# Reading a minibinder's interface with an LpdD-like protein

The binder covers a surface where hydrophobic side chains from the target's helices lie beside loops rich in charged and polar residues. The target is an LpdD-like chaperone-like domain-containing protein from an unclassified Methanosphaera, possibly just one domain of it. All structures and binding changes here are computational predictions, not observations.

Target sequence: MDEYEISTPRTSIHLKITKVGDDMDVIIAGGKEHIGCVGVISNNSYTINTIKNHREDDIVLPIAKKLSALTDRTIVIKAGIHVDNITKAEIKSILGSIEKMLDIIMDYL

Starting binder, 84 residues in a three-helix fold: NEETFSDFEFRLLLRFGLSLYFEVEEKFGSGEMSEEQMEEMREMAEGFAREFAEEAEEEGEELSMDYDEIVEMLVDRHDYLKNQ

Each trial mutates the best design so far and is compared with it.

## Trial 1: F5Y

Is F5Y expected to strengthen, weaken or preserve binding? It preserves it, by this estimate, and is not kept. In the binder's N-terminal loop, either residue forms a backbone hydrogen bond with target I86 and touches T87, K88 and I91. The added hydroxyl finds no partner on the target.

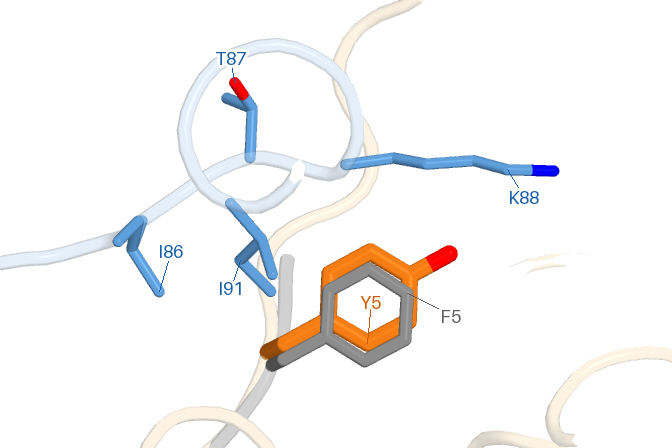
F5Y beside target I86, T87, K88 and I91, with the old side chain gray, the new one orange and target residues blue. Here and below, any dashes link polar atoms that lie close in one sampled model; the text follows the consensus of the predictions, so the two can differ.

## Trial 2: L18Y

What happens to binding when the binder carries L18Y? Predicted binding deteriorates sharply. L18, on helix 1, nestles among target P62, I63, L95 and I98. With tyrosine the binder cannot be placed reliably, so its contacts are unknown, but a large ring with a polar tip may fit this hydrophobic site poorly. L18 stays.

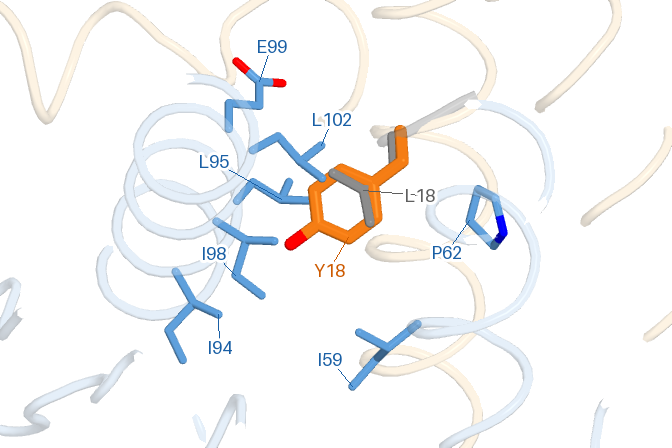
L18Y with target I59, P62, L95, I98 and their neighbors.

## Trial 3: L18S

Is L18S predicted to improve on the best design so far? No, it is a large step backward. Serine still touches target P62 and adds a hydrogen bond to E99, but loses I63, L95 and I98. A small polar group apparently cannot replace leucine's buried hydrocarbon, and the mutation is dropped.

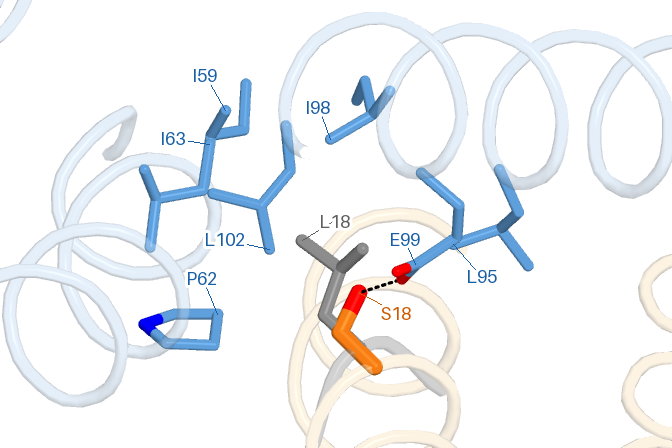
L18S with target P62, I63, L95, I98 and E99.

## Trial 4: F22Q

Does the F22Q variant bind more tightly? No, predicted binding is weaker. Further along helix 1, F22 lies against target P62, I63, K66 and L102. Glutamine hydrogen-bonds to the P62 backbone but loses I63, while binder R11 loses its salt bridge with target D58. The ring probably covers this mostly nonpolar patch better, and it is retained.

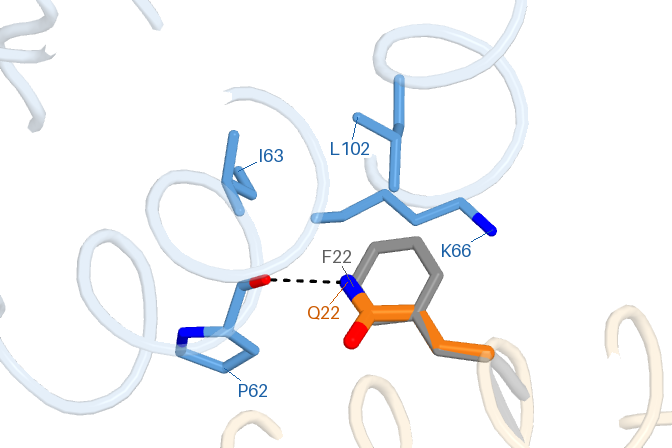
F22Q with target P62, I63, K66 and L102.

## Trial 5: L18F

Would L18F strengthen, weaken or preserve binding? The estimate is that it weakens it, so it is discarded. Phenylalanine keeps target P62, L95 and I98 but trades I63 for E99. It costs less than tyrosine or serine, suggesting that the site rewards hydrophobicity and also prefers leucine's size and shape.

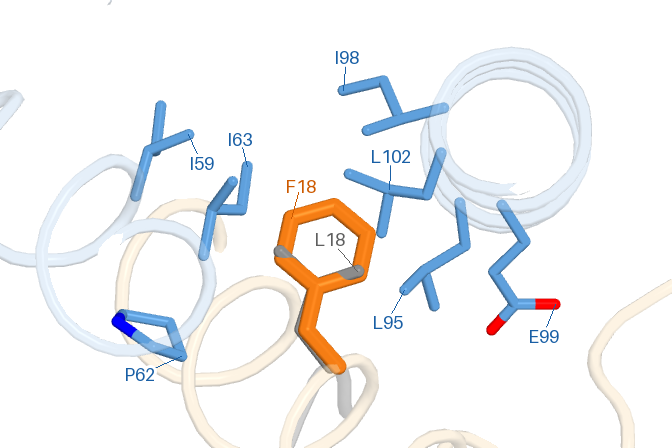
L18F with target P62, I63, L95, I98 and E99.

## Trial 6: F10V and D79E

How does binding respond to F10V with D79E? It is predicted to deteriorate greatly, and neither is kept. On helix 1, F10 spans target I81, I86, I91 and I94, whereas valine reaches only I86. Position 79, on helix 3, has no lasting target contact in either form. Lost hydrophobic coverage is the likelier cause, though neither mutation is tested alone.

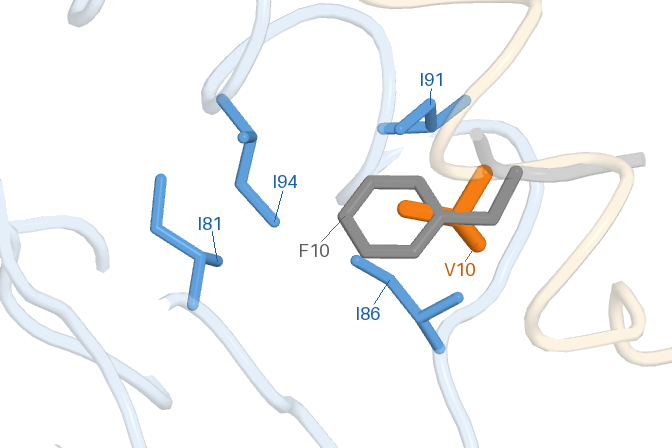
F10V with target I81, I86, I91 and I94.

## Trial 7: R15K and Y21I

Is the variant with R15K and Y21I predicted to be an improvement? Yes, and both are carried forward. These helix 1 positions keep their partners: lysine forms a salt bridge with target D58 as arginine did, and isoleucine touches E99 as tyrosine did. Elsewhere, binder E25 and E59 gain salt bridges with target K66 and R55, and binder L14 reaches I94, while some other contacts lapse. A shift in seating may explain the gain, but neither mutation can be credited alone.

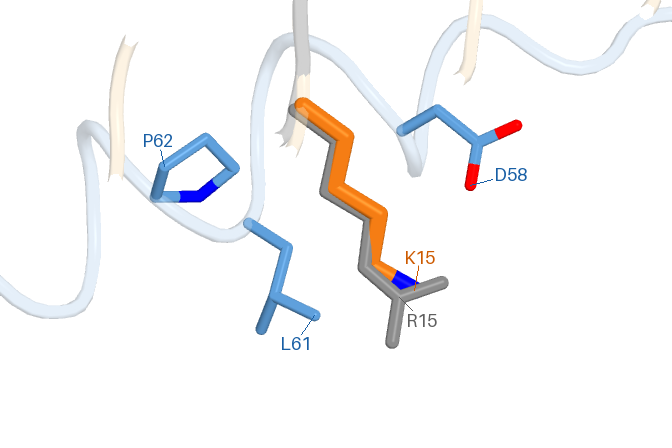
R15K with target D58, L61 and P62.

## Trial 8: F5L and D7I

Do F5L and D7I together give tighter binding? No, the computed binding is weaker, and both are dropped. Leucine keeps the loop's backbone hydrogen bond to target I86 and its contacts with T87, K88 and I91. On helix 1, I7 rests against target H82, which aspartate only grazed. Binder T4 loses target I86, but the contacts offer no clear explanation.

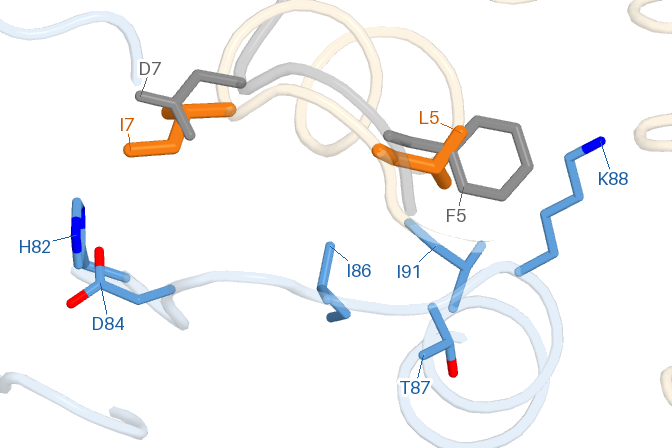
F5L and D7I with target H82, D84, I86, T87, K88 and I91.

## Trial 9: K15H

Is K15H likely to strengthen, weaken or preserve binding? It preserves it, by this estimate, so K15 remains. Histidine gives up the salt bridge with target D58, but hydrogen-bonds to that residue's backbone and touches L61. Binder E55 also pairs with target R55. These gains may offset the loss.

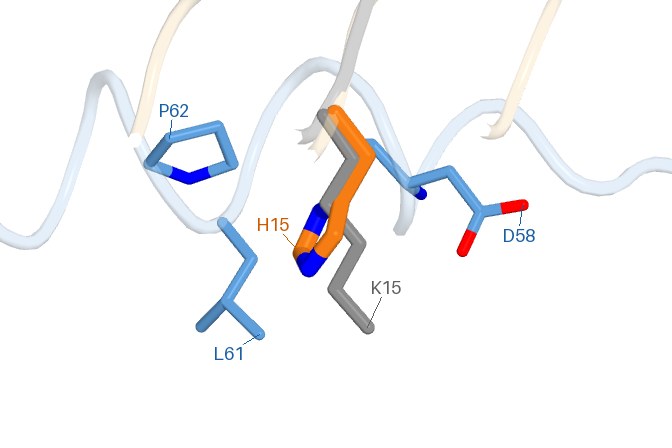
K15H with target D58, L61 and P62.

## Trial 10: E59D

What does E59D do to binding? Binding probably improves, and the mutation is carried forward. Either acid on helix 2 forms a salt bridge with target R55. With the shorter aspartate, binder D7 and F10 settle against target H82 and F10 reaches V83, although binder R11 and K15 lose their salt bridges with D58. The shorter link may seat the binder better against the target's loops.

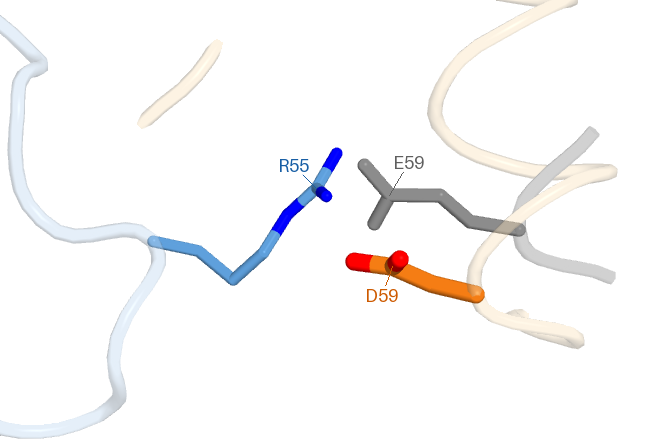
E59D with target R55.

## Trial 11: F5Y

On this updated binder, is F5Y predicted to be an improvement? No, it is a step backward and is discarded. F5 now lies against target I86 as well as bonding to its backbone, and tyrosine keeps the bond but loses that packing. Binder F10 also loses target I91, and K15 its salt bridge with target D57. The same mutation was neutral earlier, so its effect seems to depend on the rest of the interface.

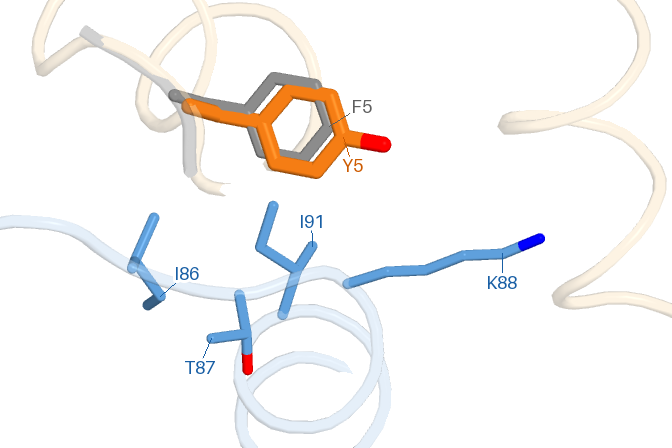
F5Y with target I86, T87, K88 and I91.

## Trial 12: R77L

Does the R77L variant bind more tightly? Yes, according to the prediction, and it becomes the best design so far. On helix 3, R77 forms a salt bridge with target E99. Leucine instead lies against I91, K92 and L95, while binder R11 regains its salt bridge with target D58 and F8 meets R55. Covering nonpolar surface seems worth more here than the charge pair, which water can readily compete with.

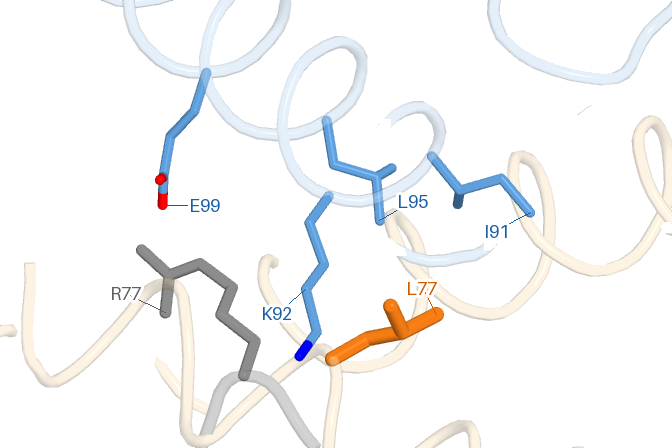
R77L with target I91, K92, L95 and E99.

## Trial 13: F8I and L13K

Would F8I with L13K strengthen, weaken or preserve binding? The pair weakens it greatly, by this estimate, and is rejected. Both sit on helix 1. Isoleucine loses the contact that F8 makes with target R55, whose flat, charged end can pair well with an aromatic ring. Lysine still touches target I91, but brings a charge to a hydrophobic neighbor. Either change could be responsible.

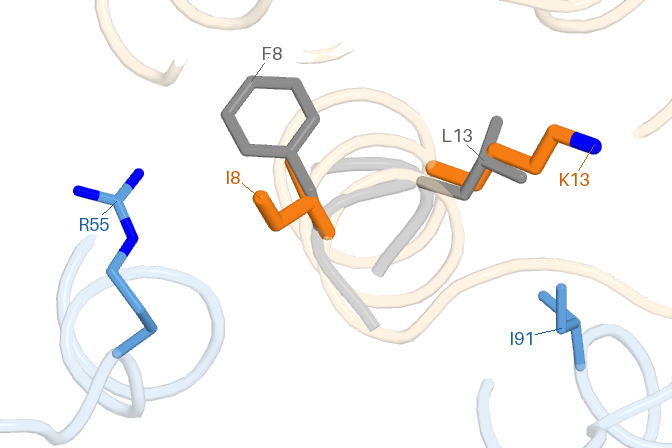
F8I and L13K with target R55 and I91.

## Trial 14: E3Q

What happens when the binder carries E3Q? Binding probably stays level, and E3 is retained. Both side chains in this loop only brush target I86, T87 and K88, so the charge appears to matter little.

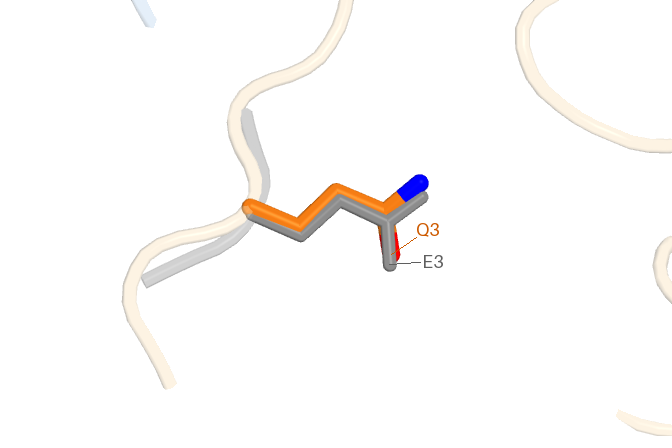
E3Q, with no target residue close enough to be drawn.

## Trial 15: E3Q and E25Q

Is E3Q combined with E25Q predicted to beat the best design so far? No, they are roughly equal, and the pair is not kept. Q3 again stays at the fringe. On helix 1, Q25 replaces a salt bridge to target K66 with hydrogen bonds to K66 and E99. Since E3Q alone is neutral, position 25 seems to accept either kind of polar link.

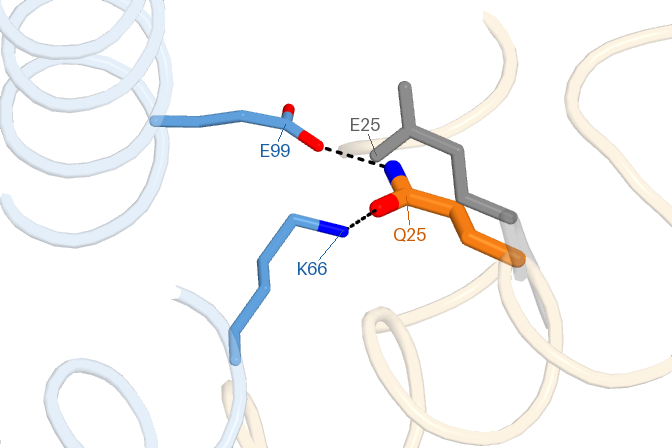
E25Q with target K66 and E99.

## Trial 16: Y67F

Does Y67F make the binder hold more tightly? No, predicted binding is essentially unchanged, so Y67 stays. Neither ring on helix 3 makes lasting contact with the target. Binder R11 loses hydrogen bonds to target H82 and the I81 backbone, at no evident cost.

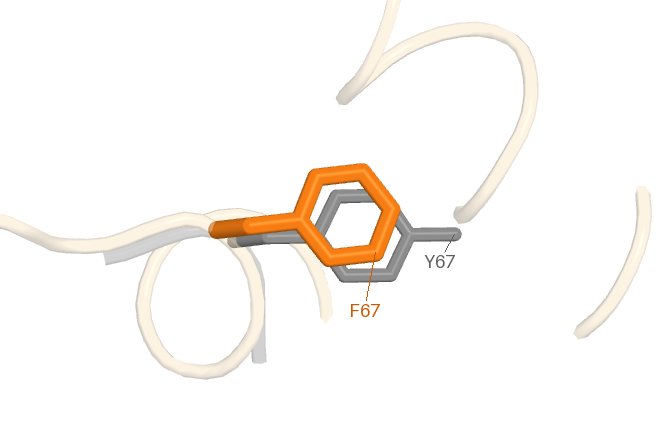
Y67F, with no target residue close enough to be drawn.

## The resulting design

The overall best comes from trial 12 and carries R15K, Y21I, E59D and R77L. It is predicted to bind far better than the starting design, with a confidently modelled interface.

Final sequence: NEETFSDFEFRLLLKFGLSLIFEVEEKFGSGEMSEEQMEEMREMAEGFAREFAEEAEEDGEELSMDYDEIVEMLVDLHDYLKNQ

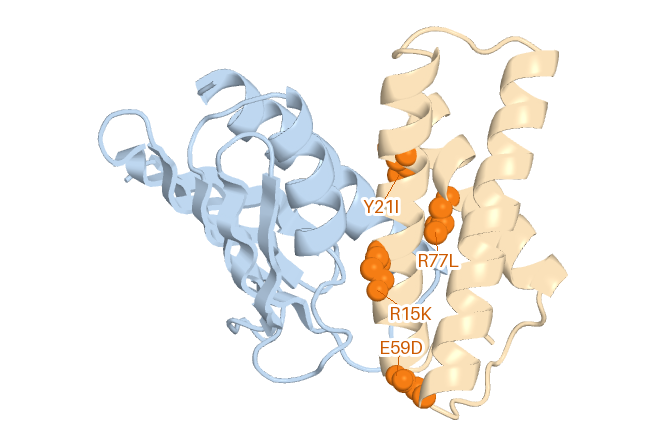
The whole final complex, with the target pale blue, the binder pale orange and side chains that differ from the start as orange spheres.

## What this target wants from a binder

The predictions favor a hydrophobic face on helix 1, with leucine at 18 against target P62, L95 and I98, and phenylalanine at 22 against P62, I63, K66 and L102. Leucine at 77 extends that coverage over target I91, K92 and L95. F10 and L13 near target I91, and F8 against R55, also look worth keeping, though that evidence comes from paired mutations. In the loop, neither alternative improves on F5, whose backbone bonds to target I86.

Around this core, the predictions favor aspartate over glutamate at binder 59, facing target R55. Binder 15, near target D57 and D58, accepts lysine or histidine, and 25, near K66, accepts glutamate or glutamine. The conservative changes at 3 and 67 make little difference.

The predictions argue against aromatic or small polar residues at 18, glutamine at 22 and, less certainly, shrinking 8 or 10 or adding charge at 13. At 18 and 22, a new hydrogen bond does not appear to repay lost hydrophobic contact.